The target is a HicB family antitoxin from a type II toxin-antitoxin system in Gammaproteobacteria. Its site is a largely acidic surface of strands, loops and helices, interspersed with hydrophobic side chains.

Target sequence: MNSNILKHKGQVGSIEHDLDRGLLYGKLLFINDLVTYEAENLRALEQEFRVSVDEYLADCAAMGIEPNKPFKGSFNIRIGRELHKKLALKAAGEGLGLNEAVQLAVERFVVGEERY

Starting 94-residue minibinder: SKQALKLKRKNLSRANEKAMRKAERRRGKAFTKGLIQTLEDAEEHALELRAMAEELHAEDPEDEEIKESIEEAEKILEQVYEVFAEIEEYLRSQ

Predicted structure:
Amino acid sequence: MNSNILKHKGQVGSIEHDLDRGLLYGKLLFINDLVTYEAENLRALEQEFRVSVDEYLADCAAMGIEPNKPFKGSFNIRIGRELHKKLALKAAGEGLGLNEAVQLAVERFVVGEERY
Amino acid sequence: SKQALKLKRKNLSRANEKAMRKAERRRGKAFTKGLIQTLEDAEEHALELRAMAEELHAEDPEDEEIKESIEEAEKILEQVYEVFAEIEEYLRSQ
């Protein structure tokens, strides 16, 4: 697991350095809303992250909305025109829909060199 | 949904307030990659808020909360673009 990722109550957030000294910042990842936090050091950033998650979850609860979850199995990608064409042609040649082809490719990346 | 619109608006407003405070702290100094990223995120989500609100507005033209969401998205975009303009002017003066 990458040390640049924060986790709290099922939500995931980033850690970024600002080029000016003394600031760290981040945002919740893999959700549809923009939730940001910043602080002058890592400990404070972890606290701001936790506060941000708690506020987000509380807002969702107050509004009767199920919180966005990072890993709902759907996302948008941009892979460039050339790779998109190659993928589409290969999928068609194998009788696969584009979504199915992407799923196969992602599975191989995630599983790595395990037998497939 | 109208509740999803309300949530998105609340989160975006909060994030934009932080972005504007960061921009003020950087005024007269070298603008940072972190500020630019923050502004780009705010712009993206303001455009999404406006698009979502416009769809809901078509279904309920008299809802004031939906109208206010469109207005707020446009205000946020104006603020973000103003800071981008300040960044461009700063870079030209280097």

All structures here are modelled, and all binding effects are predicted from them rather than measured. Substitutions always refer to the binder, and each mutant is made from, and compared with, the best design so far.

Would you estimate that L7F with R26Y improves, impairs or maintains binding? On the binder's first helix, Leu7 rests against target Asp33, Asp59, Met63 and Ile65, while Arg26 forms a salt bridge with target Asp20.

Predicted binding is severely impaired, and no reliable bound arrangement emerges. Phenylalanine may crowd the leucine's niche, but losing the salt bridge could also matter.

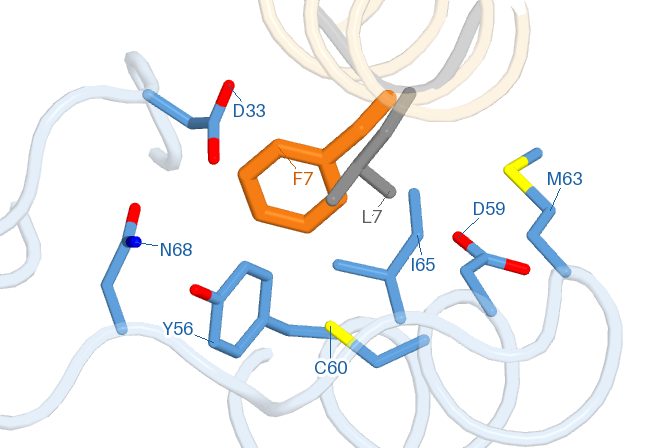
L7F laid onto the earlier design's pose near target Asp59, Met63 and Ile65, with the old side chain gray, the new one orange and target residues blue. Here and below, any dashes link polar atoms that lie close in one sampled model; the text counts only contacts that most of the models share.

Assuming the K8R, R25K, H45Y mutant were built, would it beat the starting design? Lys8 hydrogen-bonds to the backbone of target Asn32, Arg25 pairs with target Glu38, and His45, on the second helix, touches target Asp33 and Leu34.

Probably not; it is predicted to fall short. Tyr45 adds a hydrogen bond to target Asp33, but Arg8 only grazes the target and Lys25 finds no lasting partner. Conserving charge apparently need not conserve a contact.

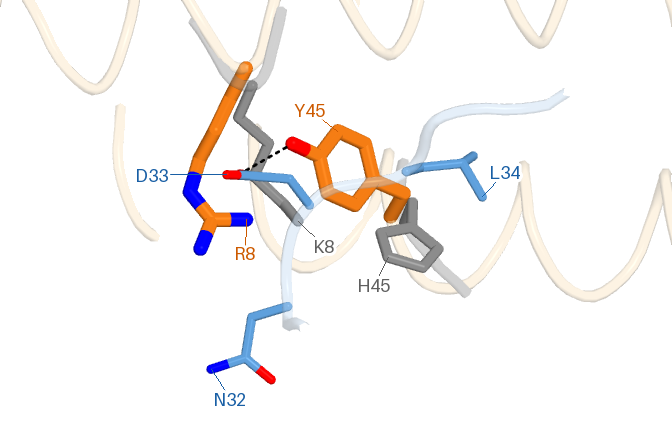
H45Y and K8R beside target Asn32, Asp33 and Leu34.

If the budget covers only mutants that improve binding, does K6L with K22Y qualify? In the first helix, Lys6 leans on target Met63, and Lys22 forms salt bridges with target Asp18 and Glu38.

It qualifies; predicted binding rises, and both substitutions are carried forward. Tyr22 hydrogen-bonds to target Asp18, and binder Asn11 gains a hydrogen bond to target Asp33. Leu6 hardly reaches the methionine, so tyrosine seems the likelier contributor, though neither is tested alone.

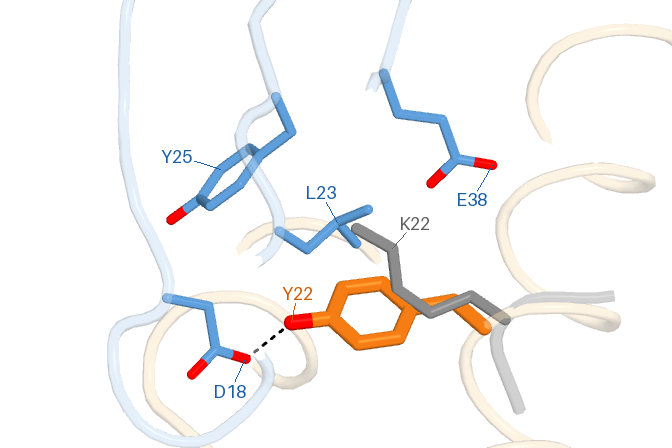
K22Y among target Asp18, Leu23, Tyr25 and Glu38.

If the binder carried A15W and R26Y, would binding get stronger? Ala15, midway along the first helix, sits against target Leu34, while Arg26 now only brushes target Asp20.

No, it is predicted to weaken greatly, with no convincing complex. Tryptophan may not fit where alanine lies so close to the target, although R26Y, shared with the first mutant, remains a suspect.

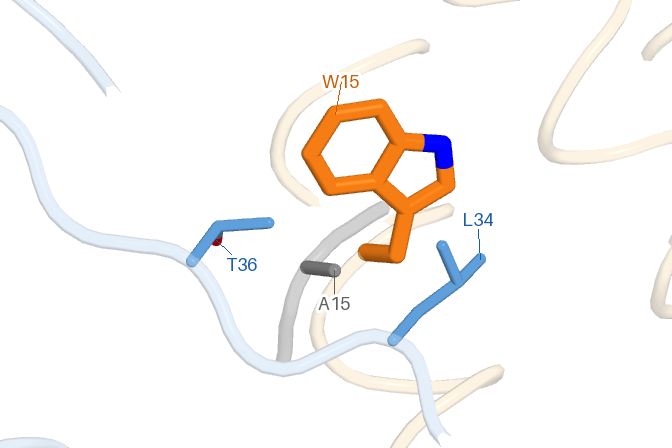
A15W next to target Leu34 and Thr36.

Does R25E with H45V strengthen or weaken the complex? Binder Arg25 lies near the similarly charged target Arg21, and His45 contacts target Asp33 and Leu34.

It weakens the modelled complex. Glu25 scarcely meets the arginine, Val45 retains only the leucine contact, and binder Asn11 loses its hydrogen bond. Reversing the charge seems to return too little to offset the losses at target Asp33.

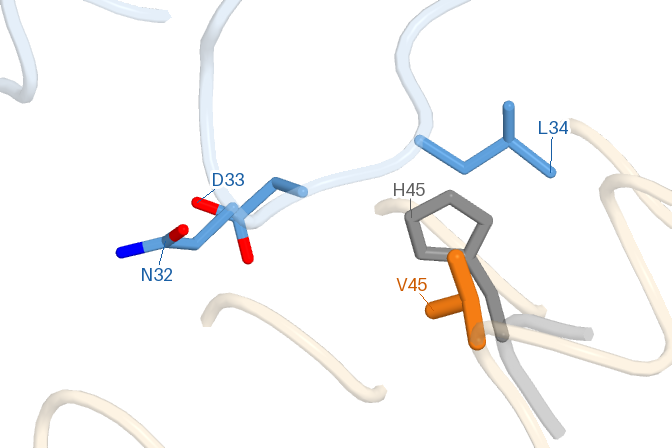
H45V beside target Asn32, Asp33 and Leu34.

Should N11R, R25N and H45L together improve, impair or maintain binding? Asn11 hydrogen-bonds to target Asp33 and touches target Val35. Arg25 is near target Arg21, and His45 meets target Asp33 and Leu34.

They are expected to impair it badly. The binder cannot be placed with confidence, so contacts offer no explanation. One possibility is that arginine is too long for position 11, despite the acidic surroundings.

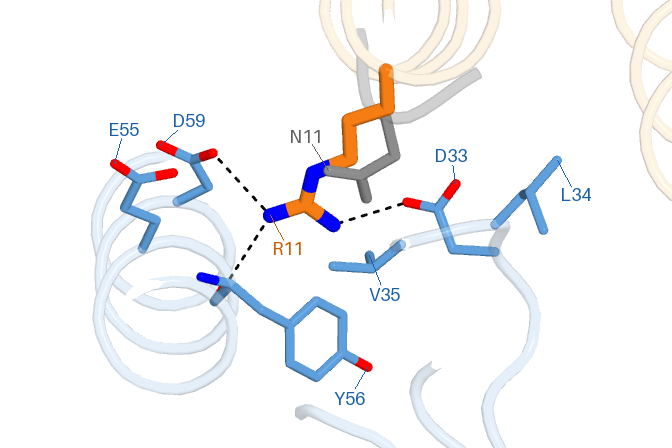
N11R among target Asp33, Val35, Tyr56 and Asp59.

Would a mutant built with N11I and R14Y outdo the best design so far? Asn11 bonds to target Asp33, and Arg14, a helical turn away, makes salt bridges with target Glu55 and Asp59.

Probably not; it falls far short in the prediction and adopts no dependable binding mode. Removing neighboring polar partners of the target's carboxylates is a plausible cause.

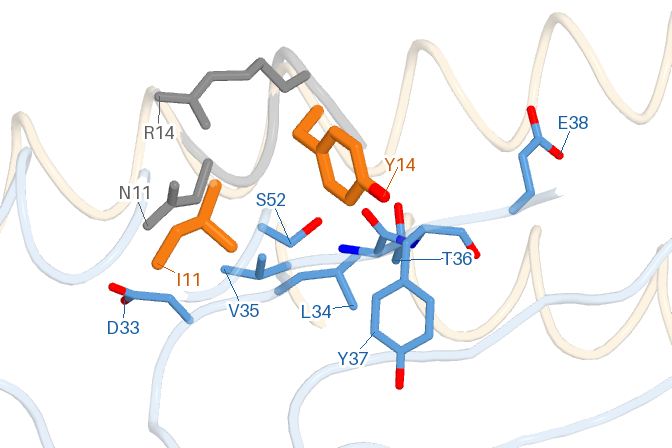
R14Y and N11I laid onto the earlier design's pose, near target Asp33, Val35 and Tyr37.

Does the combination Q3R, N11S and G34E merit funds reserved for better binders? Gln3 touches target Ile65, Asn11 bonds to target Asp33, and Gly34, on the second helix, skims target Tyr25.

It doesn't; predicted binding is about flat. Arg3 adds a hydrogen bond to the backbone of target Met63, and binder Leu7 packs more extensively, but Ser11 makes only glancing contact. Glu34 lies against target Tyr25 while bringing its negative charge near target Asp18. Gains and losses may cancel, and none of these substitutions is kept.

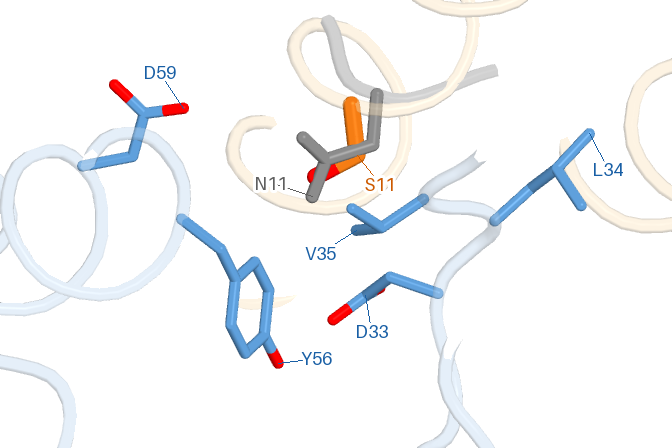
N11S near target Asp33, Leu34, Val35 and Tyr56.

With K18H, D41Q and H45F, would the binder hold more tightly? Lys18 hydrogen-bonds to the backbone of target Thr36. On the second helix, Asp41 pairs with target Lys27 and touches target Leu34, while His45 meets target Asp33 and Leu34.

Yes, computed binding gets stronger, and all three are carried forward. His18 hydrogen-bonds to target Thr36 and lies along that strand through Tyr37 and Glu38. Gln41 trades the salt bridge for a hydrogen bond, Phe45 keeps the histidine's neighbors, and binder Tyr22 settles against target Asp18 and Tyr25. Better coverage of the strands may explain the gain, though no single substitution can be credited.

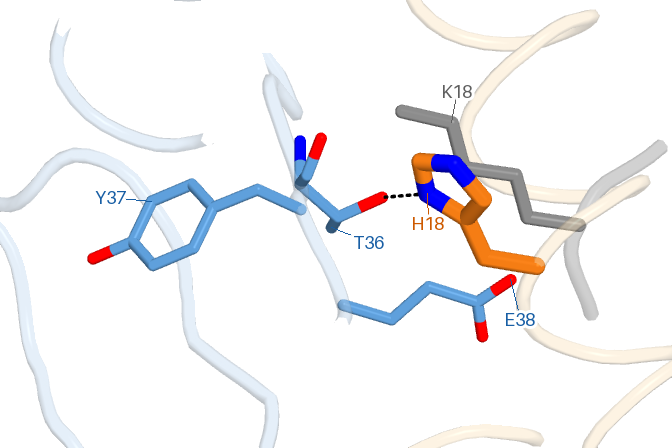
K18H alongside target Thr36, Tyr37 and Glu38.

Do Y22F and R25A strengthen or weaken the complex? Tyr22 hydrogen-bonds to target Asp18 and touches target Leu23 and Tyr25. Arg25 now rests on target Arg21 and pairs with target Glu40.

They weaken it sharply in the prediction. Both new side chains still touch the target, but the hydrogen bond and salt bridge are gone, suggesting that packing alone is not enough here.

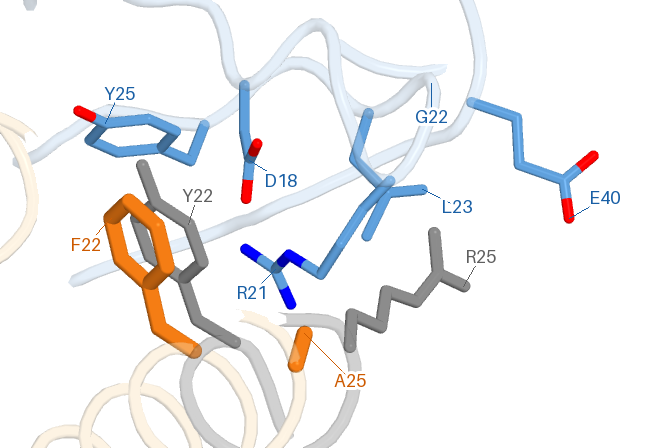
Y22F and R25A near target Asp18, Arg21, Tyr25 and Glu40.

What is your estimate for Y22G, R26P and G34S: improved, impaired or maintained binding? Tyr22 engages target Asp18, Leu23 and Tyr25; Arg26 pairs with target Asp18 and Asp20; Gly34 grazes target Tyr25.

Modelled binding is heavily impaired. Gly22 and Pro26 make almost no contact, although binder Ser34 and Thr32 pick up hydrogen bonds to target Asp18. Besides removing contacts, glycine and proline may destabilize the end of the first helix.

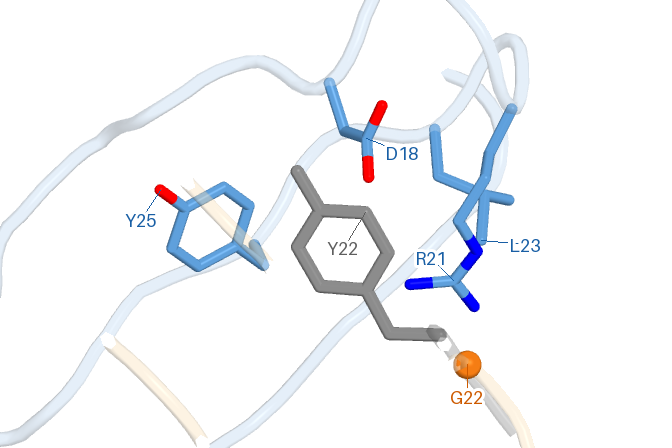
Y22G near target Asp18, Arg21, Leu23 and Tyr25.

Assuming R26S and F45H were introduced, would the mutant beat the best design so far? Arg26 lies against target Arg21 while pairing with target Asp18 and Asp20, and Phe45 covers target Asp33 and Leu34.

Most likely, yes; predicted binding improves, and both are kept. Ser26 and the backbone of binder Ala30 hydrogen-bond to target Arg21. The restored His45 touches target Leu34, while binder Asn11 and Thr32 bond to target Asp33 and Asp18, respectively. A small neutral residue may accommodate the target's arginine better than another positive charge does, but the two substitutions are not separated.

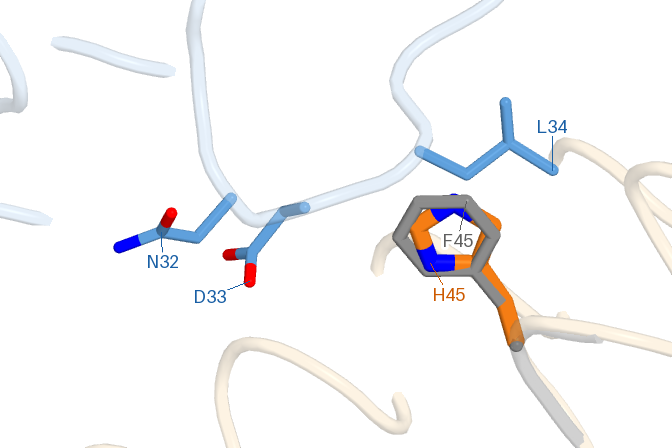
F45H beside target Asn32, Asp33 and Leu34.

On a budget limited to improvements, does Q3I with R25T qualify? Gln3 contacts target Ile65. Arg25 pairs with target Glu40 and now hydrogen-bonds to the backbone of target Arg21 and Gly22.

It doesn't; predicted binding drops steeply, leaving the binder's placement uncertain. Threonine is probably too short to replace arginine's polar contacts, though Q3I may contribute.

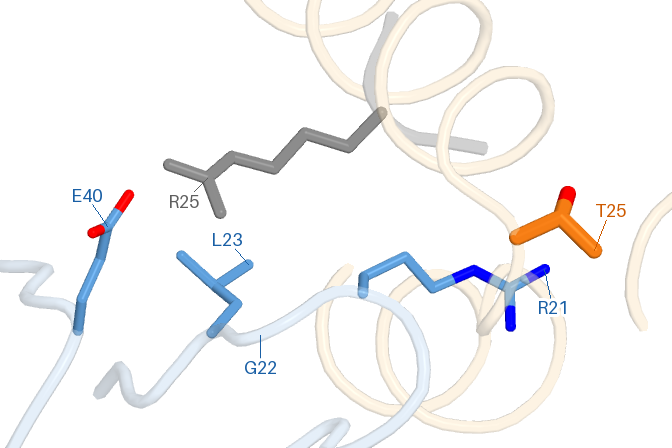
R25T laid onto the earlier design's pose, near target Arg21, Gly22 and Glu40.

If the binder carried L7V and R14V, would its grip tighten? Leu7 nestles among target Asp59, Met63 and Ile65, and Arg14 pairs with target Glu55.

No, it is expected to loosen greatly, and no trustworthy complex results. Valine has less reach than either residue, cannot form a salt bridge and is less suited to helices; any of these could be responsible.

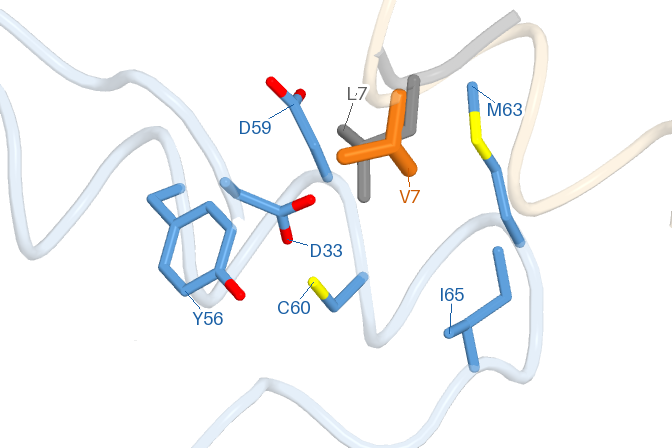
L7V among target Tyr56, Asp59, Met63 and Ile65.

Is the complex stronger or weaker with R25H and H45N? Arg25 engages target Arg21, Gly22 and Glu40, while His45 rests on target Leu34.

It is computed to be much weaker. His25 keeps only its packing against target Arg21. Asn45 bonds to the backbone of target Asn32, but binder Asn11 loses its hold on target Asp33 and Val35. The new backbone contacts apparently cannot repay losses in both regions.

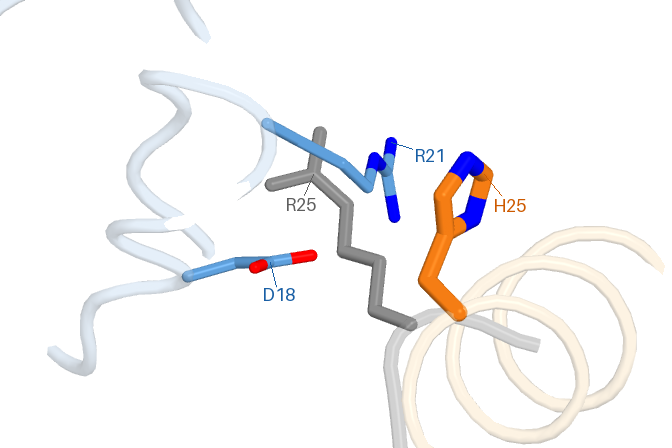
R25H near target Asp18 and Arg21, with the old binder laid onto the new pose.

Once built, would the Y22R, Q41E mutant surpass the best design so far? Tyr22 bonds to target Asp18 amid target Arg21, Leu23 and Tyr25, and Gln41 bonds to target Lys27.

Probably not; predicted binding declines. Glu41 forms a salt bridge with the lysine, but Arg22 retains only target Leu23 and Tyr25, and binder His18 and Arg25 lose contacts. The tyrosine's fit seems worth more than the added charge pair.

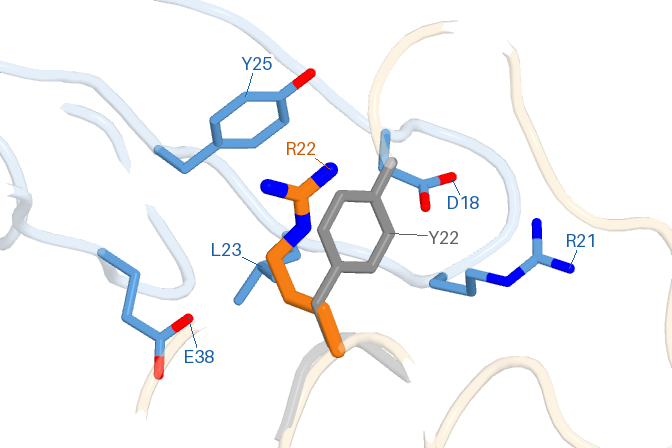
Y22R among target Asp18, Arg21, Leu23 and Tyr25.

If only stronger binders are worth paying for, does R14N with T38W make the cut? Arg14 pairs with target Glu55, and Thr38, on the second helix, just reaches target Tyr25.

It doesn't; modelled binding goes down. Trp38 lies against target Tyr25 and Thr36, whereas Asn14 merely brushes the latter. The lost salt bridge may outweigh the added packing.

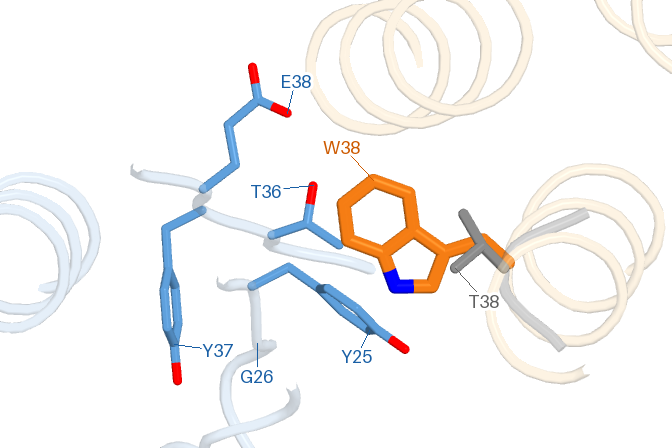
T38W near target Tyr25 and Thr36.

Would binding strengthen if the binder carried Y22W and R25E? Tyr22 offers its hydroxyl to target Asp18, and Arg25 engages target Arg21, Gly22 and Glu40.

No, it is predicted to weaken greatly. Trp22 keeps much of the packing but lacks the hydrogen bond. Glu25 pairs with target Arg21 in place of the earlier polar contacts, and binder His18 loses target Thr36. Aromatic bulk and an opposite charge appear to be poor replacements for that network.

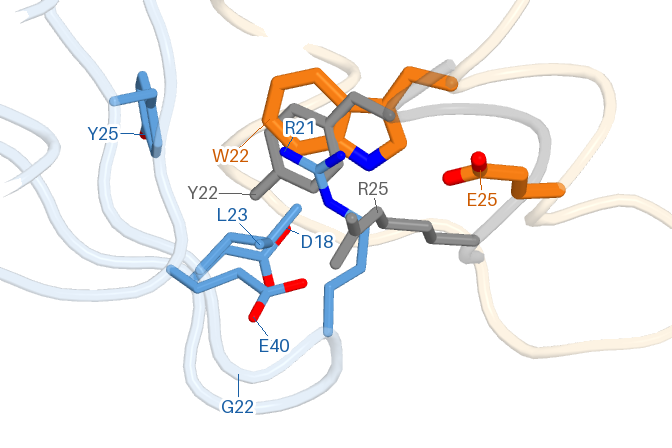
Y22W and R25E near target Asp18, Arg21, Tyr25 and Glu40.

The best design overall carries K6L, K18H, K22Y, R26S and D41Q, with histidine back at position 45. Its predicted binding is far better than that of the starting design.

Final sequence: SKQALLLKRKNLSRANEHAMRYAERSRGKAFTKGLIQTLEQAEEHALELRAMAEELHAEDPEDEEIKESIEEAEKILEQVYEVFAEIEEYLRSQ

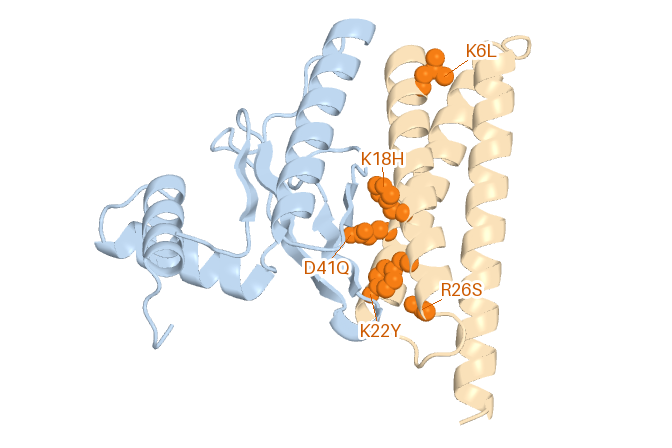
The whole final complex, with the target pale blue, the binder pale orange and side chains that differ from the start as orange spheres.

The predictions favor a binder whose first helix carries most of the interface, although every preference is inferred from substitutions made in groups. At one end, they favor Leu7 against target Met63 and Ile65, positive Lys10 and Arg14 facing target Asp59 and Glu55, and a compact polar Asn11 at target Asp33. In the middle, a small Ala15 fits against target Leu34, and His18 follows the strand from target Thr36.

At the other end, they favor Tyr22, with a ring for packing and a hydroxyl for target Asp18; Arg25, which reaches target Glu40 and the backbone of target Arg21 and Gly22; and a small polar Ser26 beside target Arg21. The second helix adds Gln41 at target Lys27 and His45 on target Leu34.

They disfavor combinations that resize Leu7, put bulk at positions 11 or 15, replace Arg14, Tyr22 or Arg25, or place tyrosine or proline at position 26. Although the site is acidic, predicted binding seems to depend as much on side-chain shape and hydrogen bonding as on opposite charge.